Shaping a minibinder against a winged helix-turn-helix regulator

The target, a winged helix-turn-helix transcriptional regulator from Rhizobium fredii: MEQRAELDATDRRIIKLLIEDASRSNNELAEQVGLSPAPLSRRLARLYSTGVIRQTVVVDPKALGIGFQAFVEVTLERTASKVGQRFIELVSRMPEVVECHTVAGDFDFLLKIAVRDVADYKRLLWSEFEQIAEIKTLRSTILLDSPKIHVGALP

The starting design, a 63-residue minibinder: GPLTPREERRAKIRSIISILKDLRGQYLRAARRNAGNDRKHRKYLNMAASLSVEIEKLYRMLQ

Backbone model:
Amino acid sequence: MEQRAELDATDRRIIKLLIEDASRSNNELAEQVGLSPAPLSRRLARLYSTGVIRQTVVVDPKALGIGFQAFVEVTLERTASKVGQRFIELVSRMPEVVECHTVAGDFDFLLKIAVRDVADYKRLLWSEFEQIAEIKTLRSTILLDSPKIHVGALP
Amino acid sequence: GPLTPREERRAKIRSIISILKDLRGQYLRAARRNAGNDRKHRKYLNMAASLSVEIEKLYRMLQ
């Protein structure tokens, strides 16, 4: 990201409008921030190309057949150096692991997992986590509901 | 000495049973907290029952 310029006031207004409603057209954004379409399009292209913003969708887990979600606290064995980096590499390849966080606390990582049901979680434990020798303990906490999952932190 | 392959497999099965039992306890507590909401109460009891089925399958693998 060689060209990440500092965000100006117009950039911040564009980002705020997209966080509130990502379906706004380029014409609507341009109007709201007082730009014509060409300057607006150039700003958006820069925000995407520099990685300031990234486009994705949030899907209802029920529509995908996801009936079980949990946070998983992972403690690793302390006897091997670089164990943490290898763990991150392994879980990064697991589509069932939708978040991985390094945490400051009594364990090493907090994962969020999403699977179809508890039988699928049993499979994940057996086929993936039990194969990771570096794991000392796992502690799972069920997500009963996620009433707020929006990721739009405002500048 | 070190565990045989059979002993290692059995230890892994017991580890998974322990995890699933803890999850079942979490669903049972959630069901109690929602005793006044019939839909959630039944949902959480059904999830606990599904865990009991999976736990029993694992116990049969130890026999």
């Amino acid at each position: 990201m060689e060209q990440r310029a500092e965000l100006d006031a117009t950039d911040r207004r564009i980002i705020k409008l997209l966080i509130e409603d990502a379906s706004r057209s380029n014409n609507e954004l341009a109007e709201q921030v007082g730009l014509s379409p060409a300057p607006l399009s150039r700003r958006l292209a820069r925000l995407y190309s520099t990685g300031v913003i990234r486009q994705t969708v949030v899907v209802d887990p029920k529509a995908l057949g996801i009936g079980f979600q949990a946070f998983v606290e992972v403690t690793l064995e302390r006897t091997a150096s670089k164990v943490g980096q290898r763990f991150i590499e392994l879980v990064s390849r697991m589509p069932e692991v939708v978040e991985c966080h390094t945490v400051a606390g009594d364990f090493d990582f907090l994962l969020k997992i999403a699977v179809r049901d508890v039988a699928d979680y049993k499979r994940l434990l057996w086929s993936e986590f039990e194969q990771i020798a570096e794991i000392k303990t796992l502690r799972s906490t069920i997500l009963l509901d996620s009433p707020k999952i929006h990721v739009g932190a405002l500048p | 000495g070190p565990l045989t392959p059979r002993e290692e497999r059995r230890a892994k099965i017991r580890s998974i049973i322990s995890i699933l039992k803890d999850l079942r306890g979490q669903y049972l507590r959630a069901a109690r907290r929602n005793a006044g909401n019939d839909r959630k109460h039944r949902k959480y009891l059904n999830m606990a029952a599904s865990l009991s089925v999976e736990i029993e399958k694992l116990y049969r693998m130890l026999q």

The site has a helical side, including the target's Val118, Tyr121, Lys122, Leu125, Trp126 and Glu130. Beside it lie the strand residues Phe68, Leu138, Ser140 and Ile142, and Leu144 in a loop. Two binder helices cover this largely hydrophobic surface. Every residue named from Phe68 upward is the target's, and lower numbers are the binder's.

All structures and binding outcomes here are computed, not measured. Each step mutates the working design, meaning the best one so far.

Step 1. Problem: Is the Tyr27Glu, Arg33Lys variant a stronger binder than the starting design? Solution: No, it is predicted to be much weaker. Tyr27, on the first helix, lies against the target's Phe68, Ile142 and Leu144, while Arg33 only grazes Leu144. The variant cannot be placed reliably. Swapping an aromatic ring for a charge on that greasy patch is the likelier cause, though the mutations are not tested separately.

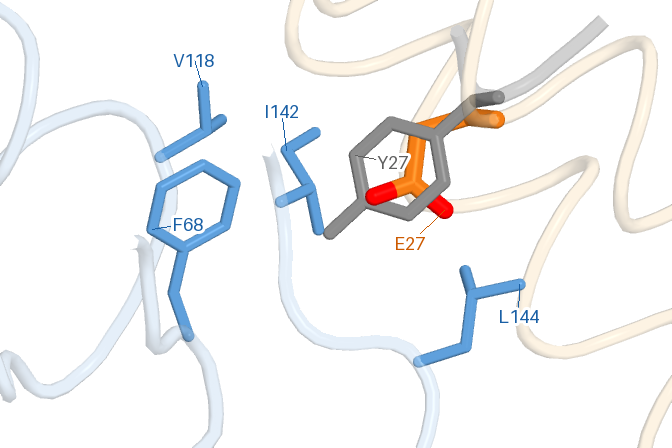
Tyr27Glu near the target's Phe68, Ile142 and Leu144, with the old side chain gray, the new one orange and target residues blue. These views use one predicted model apiece and draw its polar contacts as dashes; the description keeps to bonds found in a majority of the models.

Step 2. Problem: What's the verdict on Glu54Arg? Solution: Unfavourable, with far weaker predicted binding. Glu54, on the second helix, rests on the target's Ala119 and forms a salt bridge with Lys122. With arginine, no dependable pose emerges, probably because an attraction has become a repulsion between positive charges.

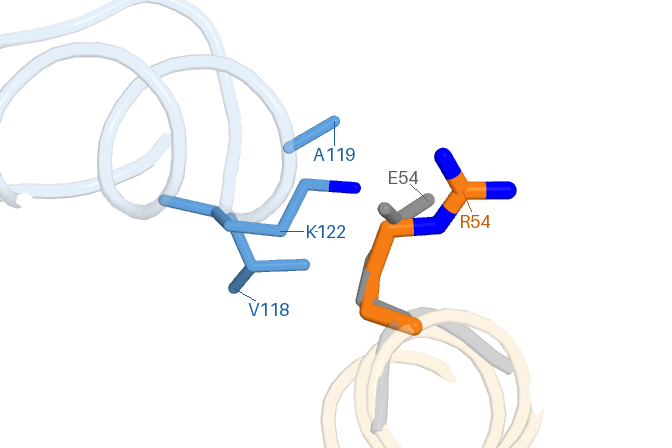
Glu54Arg, overlaid on the earlier design's pose, beside the target's Ala119 and Lys122.

Step 3. Problem: Does the Tyr27His, Arg33Asn variant still hold onto the target as well as before? Solution: No, it is expected to hold on less well, and its position is uncertain. Histidine keeps a ring at position 27, but a smaller, more polar one that may cover the target's Phe68, Ile142 and Leu144 poorly. Arg33Asn could also contribute.

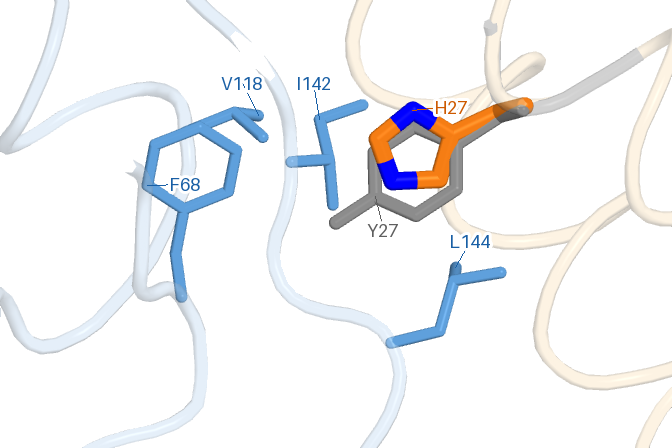
Tyr27His, overlaid on the earlier design's pose, among the target's Phe68, Ile142 and Leu144.

Step 4. Problem: Is the Tyr44Asp variant a stronger binder than the working design? Solution: No, weaker in the prediction. Tyr44 reaches from the second helix to the target's Leu144, and the variant has no trustworthy pose. A short, charged aspartate presumably cannot shield that leucine as a ring does.

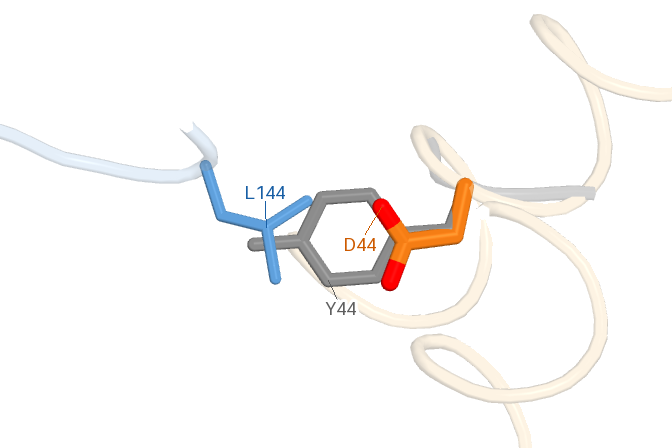
Tyr44Asp, overlaid on the earlier design's pose, next to the target's Leu144.

Step 5. Problem: What's the verdict on Ala11Lys, Lys12Arg and Ser50Ala? Solution: Favourable: predicted binding improves, and this becomes the working design. The contacts do not show why. Position 11 has no lasting contact either way, Arg12 lies on the target's Trp126 as lysine did, and position 50 still just brushes Val118. Arginine stacks well on aromatic rings and alanine favours helices, but no single mutation can be credited.

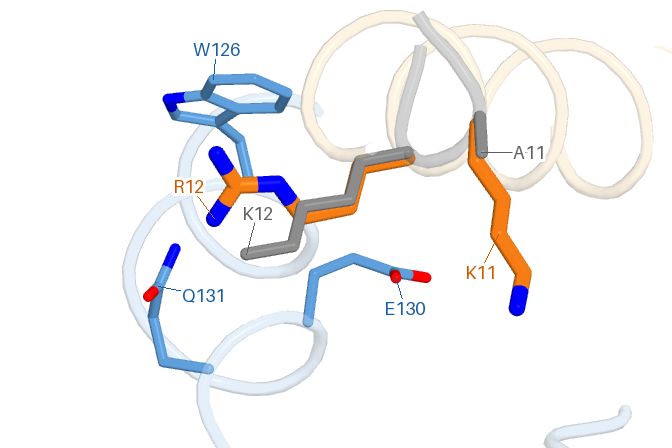
Lys12Arg and Ala11Lys, with the target's Trp126, Glu130 and Gln131.

Step 6. Problem: With Leu20Met, Leu23Lys and Tyr44Phe, does the binder hold on as well as before? Solution: No, its predicted grip is far poorer, with no convincing pose. Before the change, Leu20 touches the target's Lys122, Tyr44 touches Leu144, and Leu23 nestles among Phe68, Tyr121, Ser140 and Ile142. Burying a lysine in that pocket is the main suspect, since the other two swaps are conservative.

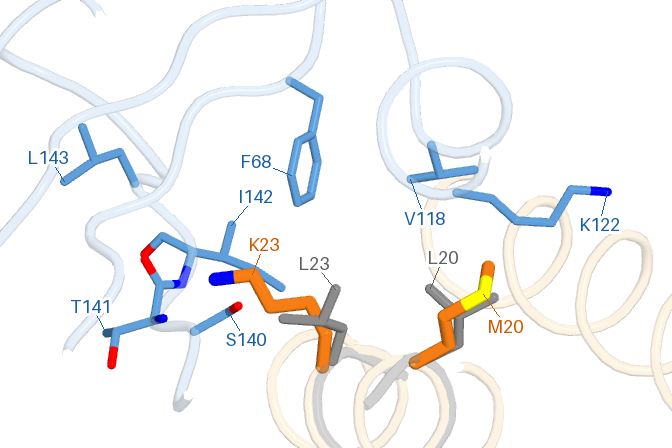
Leu23Lys and Leu20Met, overlaid on the earlier design's pose, with the target's Phe68, Lys122, Ser140 and Ile142.

Step 7. Problem: Is the Leu23Val variant a stronger binder than the working design? Solution: Yes, it is predicted to be much stronger, and it is carried forward. Valine keeps the target's Phe68, Tyr121 and Ile142 and gives up Ser140. Meanwhile the binder's Ile19 gains Tyr121 and Leu138, and Leu20 gains Tyr121. The shorter side chain seems to let the first helix settle closer, bringing its neighbours into play.

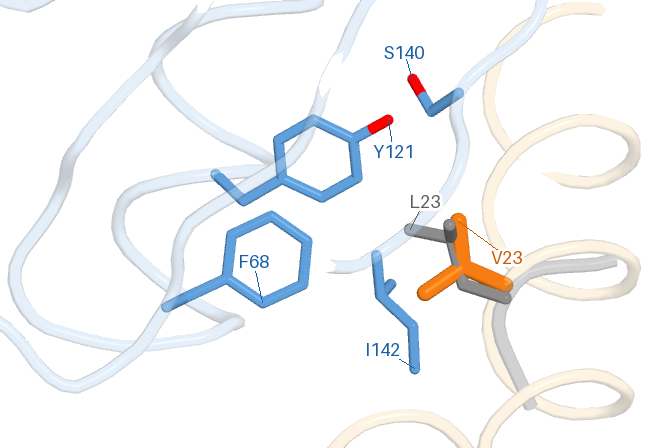
Leu23Val among the target's Phe68, Tyr121, Ser140 and Ile142.

Step 8. Problem: What's the verdict on Arg12Trp, Val23Tyr and Lys57Met? Solution: Unfavourable, with a large drop in computed binding and no reliable placement. Arg12 had rested on the target's Trp126, and Lys57 had hardly reached Lys122. Tyrosine plausibly overfills the pocket where valine outperforms leucine, although the other mutations may share the blame.

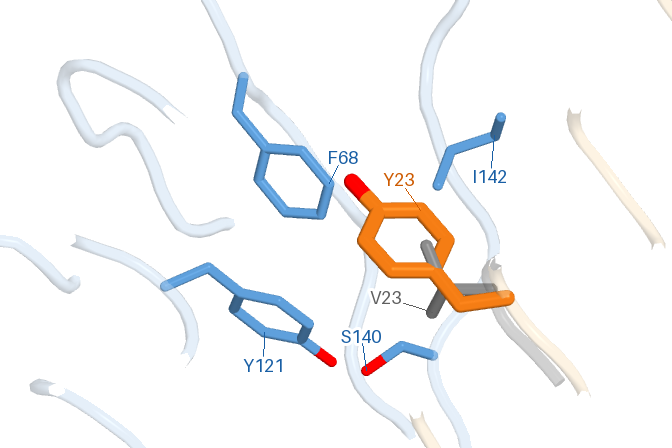
Val23Tyr, overlaid on the earlier design's pose, with the target's Phe68, Tyr121 and Ile142.

Step 9. Problem: Does the Ile13Ala, Leu20Met variant keep its hold on the target? Solution: Yes, and it is modelled to hold even better, so it becomes the working design. Met20 keeps the target's Tyr121 and Lys122 and adds Leu125. Ala13 nearly lets go of Trp126, which the binder's Leu58 now reaches, and Ala50 settles onto Val118. In exchange, Ile19 loses Tyr121 and Leu125, and Lys57 approaches the like-charged Lys122. Flexible methionine and small alanine may permit a better overall fit, but their shares are unknown.

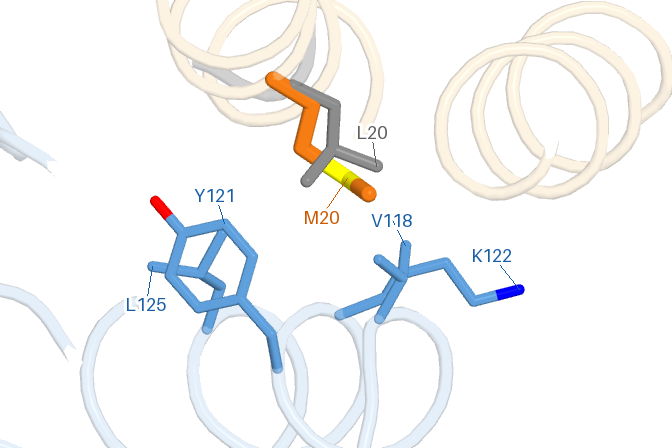
Leu20Met with the target's Tyr121, Lys122 and Leu125.

Step 10. Problem: Is the Ala13Asp, Ile16Met variant a stronger binder than the working design? Solution: No, far weaker by prediction. Met16 keeps isoleucine's contacts with the target's Leu125, Trp126 and Glu130 and adds Phe129 and Leu138. Asp13 meets Trp126 but brings a negative charge near Glu130. The binder's Arg12 leaves Trp126 to pair with Glu130, Ser15 loses its hydrogen bond to that glutamate, and Met20 loses Tyr121. Repulsion and rearrangement may outweigh the added packing.

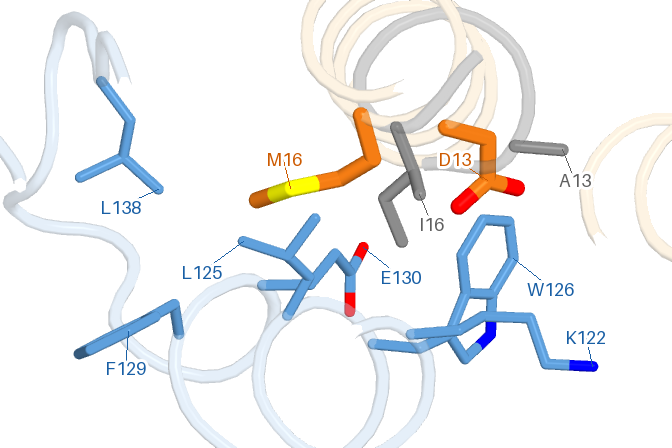
Ile16Met and Ala13Asp near the target's Leu125, Trp126, Phe129 and Glu130.

Step 11. Problem: What's the verdict on Arg9Glu, Ile19Phe and Leu58Val? Solution: Unfavourable, with weaker binding expected. Glu9 still touches the target's Trp126, and Phe19 adds Leu125 to the existing Leu138 contact. Val58 keeps Lys122 but falls short of Trp126, which Ala13 now meets. The hydrogen bond from Ser15 to Glu130 disappears, as does Ala50's contact with Val118. These scattered losses may explain the decline.

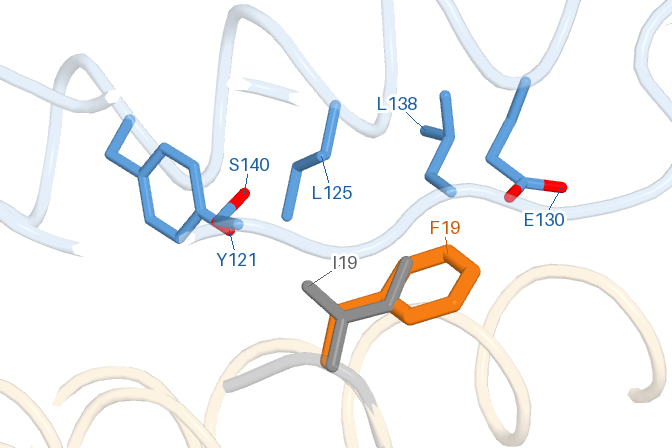
Ile19Phe beside the target's Leu125 and Leu138.

Step 12. Problem: Does the Met20Trp, Ala50Asp variant hold on as well as the working design? Solution: No, it is predicted to hold far less well. Trp20 keeps methionine's partners and adds the target's Val118, but Asp50 loses that same valine. The binder's Val23 slips off Tyr121, and Glu54 off Val118 and Ala119. The bulky ring may prop the surfaces apart, and aspartate is a poor match for valine. Either could be responsible.

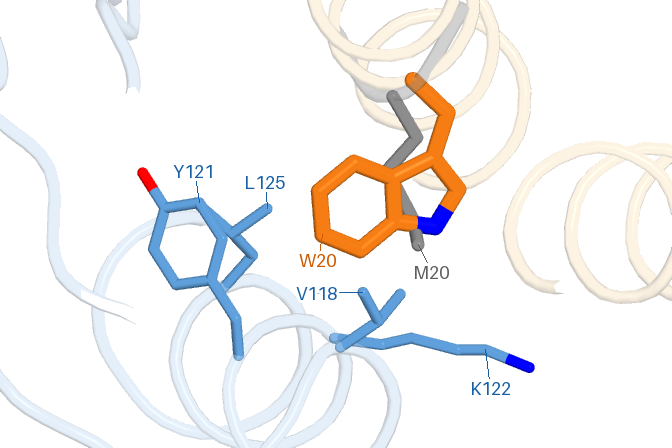
Met20Trp with the target's Val118, Tyr121, Lys122 and Leu125.

Step 13. Problem: Is the variant with Arg12Phe, Ser15Tyr and Tyr44Ser a stronger binder? Solution: No, it is computed to be weaker. Phe12 trades the target's Trp126 for Phe129 while staying by Glu130. Tyr15 exchanges the Glu130 hydrogen bond for one to the backbone of Leu138, and touches Thr137. Ser44 no longer reaches Leu144. Elsewhere, Ala13 gains Trp126 and Met47 gains Phe68, but Ile16 loses Glu130 and Met20 loses Tyr121. The new contacts apparently fail to repay the old, and uncovering Leu144 echoes step 4.

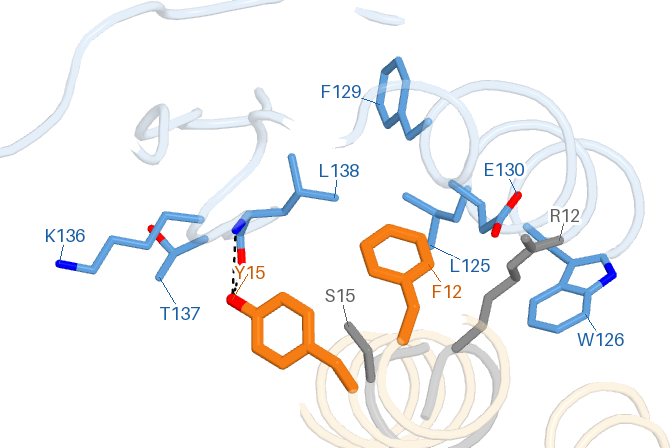
Arg12Phe and Ser15Tyr near the target's Trp126, Phe129, Glu130, Thr137 and Leu138.

Step 14. Problem: What's the verdict on Met20Thr? Solution: Unfavourable, with much weaker modelled binding. Methionine spans the target's Tyr121, Lys122 and Leu125, whereas threonine only skims Leu125. The binder's Ala50 also loses Val118. This lone mutation suggests that position 20 needs hydrophobic reach, which a short, polar side chain lacks.

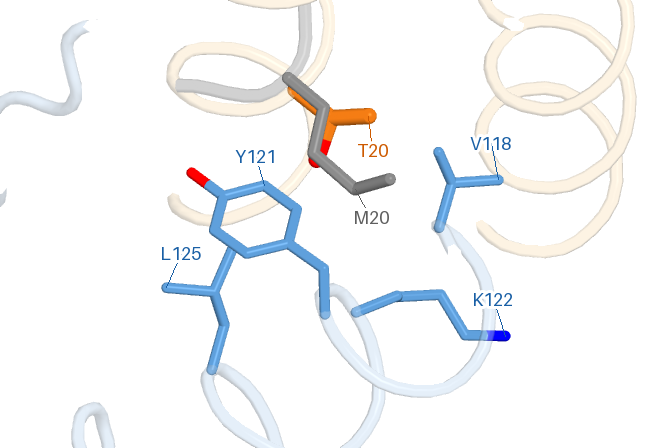
Met20Thr facing the target's Tyr121, Lys122 and Leu125.

Step 15. Problem: With Arg12Asn, Tyr44Phe and Glu54Asp, does the binder keep its hold? Solution: No, the predicted hold is much worse, and no credible pose is found. The original residues touch the target's Trp126 and Glu130, its Leu144, and its Val118, Ala119 and Lys122, respectively. Aspartate keeps the charge at position 54 but may be too short for the salt bridge, while asparagine offers Trp126 less surface. The three effects cannot be separated.

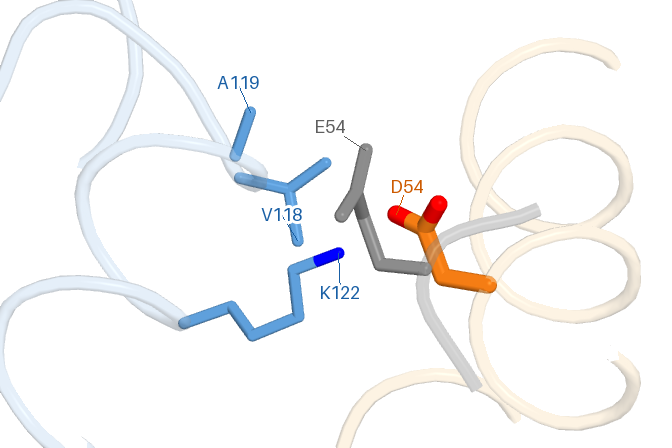
Glu54Asp with the target's Val118, Ala119 and Lys122.

Step 16. Problem: Is the Ile19Arg, Leu58Val variant a stronger binder than the working design? Solution: No, it is expected to be far weaker. Arg19 keeps the target's Leu138, adds Leu125 and forms a salt bridge with Glu130. However, the binder shifts, Val58 loses Trp126 and Ala50 loses Val118. The new bridge may come at the cost of hydrophobic fit, though Leu58Val, also present in step 11, could matter too.

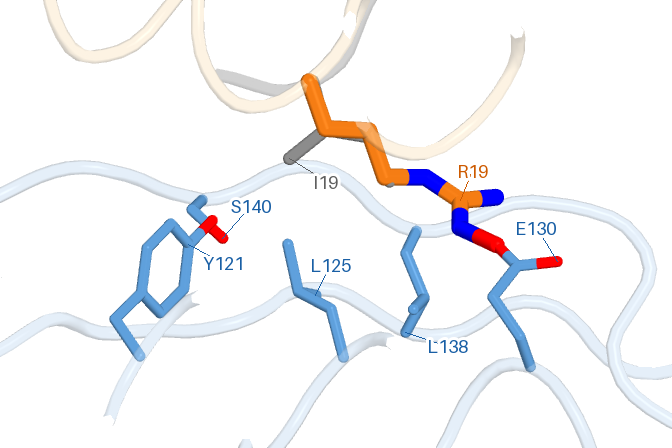
Ile19Arg near the target's Leu125, Glu130 and Leu138.

The best design overall comes from step 9 and carries Ala11Lys, Lys12Arg, Ile13Ala, Leu20Met, Leu23Val and Ser50Ala. Its interface is modelled with confidence, and its predicted binding is far better than the start's.

Its sequence: GPLTPREERRKRARSIISIMKDVRGQYLRAARRNAGNDRKHRKYLNMAAALSVEIEKLYRMLQ

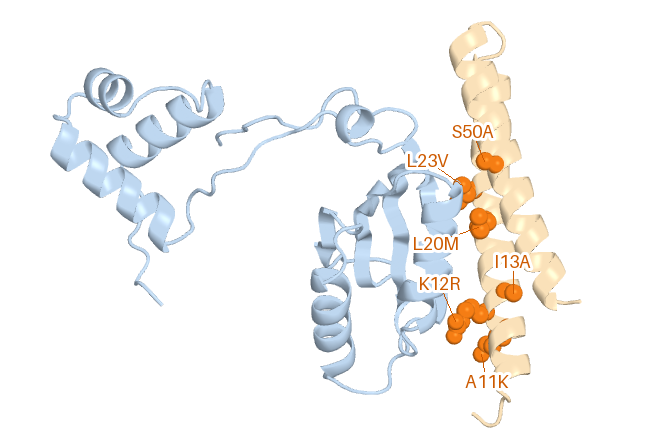
The whole final complex, with the target pale blue, the binder pale orange and side chains that differ from the start as orange spheres.

So what does this target want? The predictions favour a well-fitted hydrophobic centre: a compact valine at binder position 23 against the target's Phe68, Tyr121 and Ile142, and a long, flexible methionine at 20 across Tyr121, Lys122 and Leu125. They favour keeping Tyr27 and Tyr44 over the Leu144 end of the site, and Glu54 paired with Lys122.

With less certainty, since the evidence comes from combined mutations, they favour Arg12, Ile16 and Leu58 around the target's Trp126, Ile19 on Leu138, Ser15 bonded to Glu130, and alanines at 13 and 50.

The clearest things to avoid are a positive charge at 54, a short polar residue at 20 and an acid at 44. Charges on the hydrophobic patches, an acid at 13 and large rings at 20 or 23 are also suspect. Extra contacts made by one side chain count for little in these predictions when its neighbours lose theirs.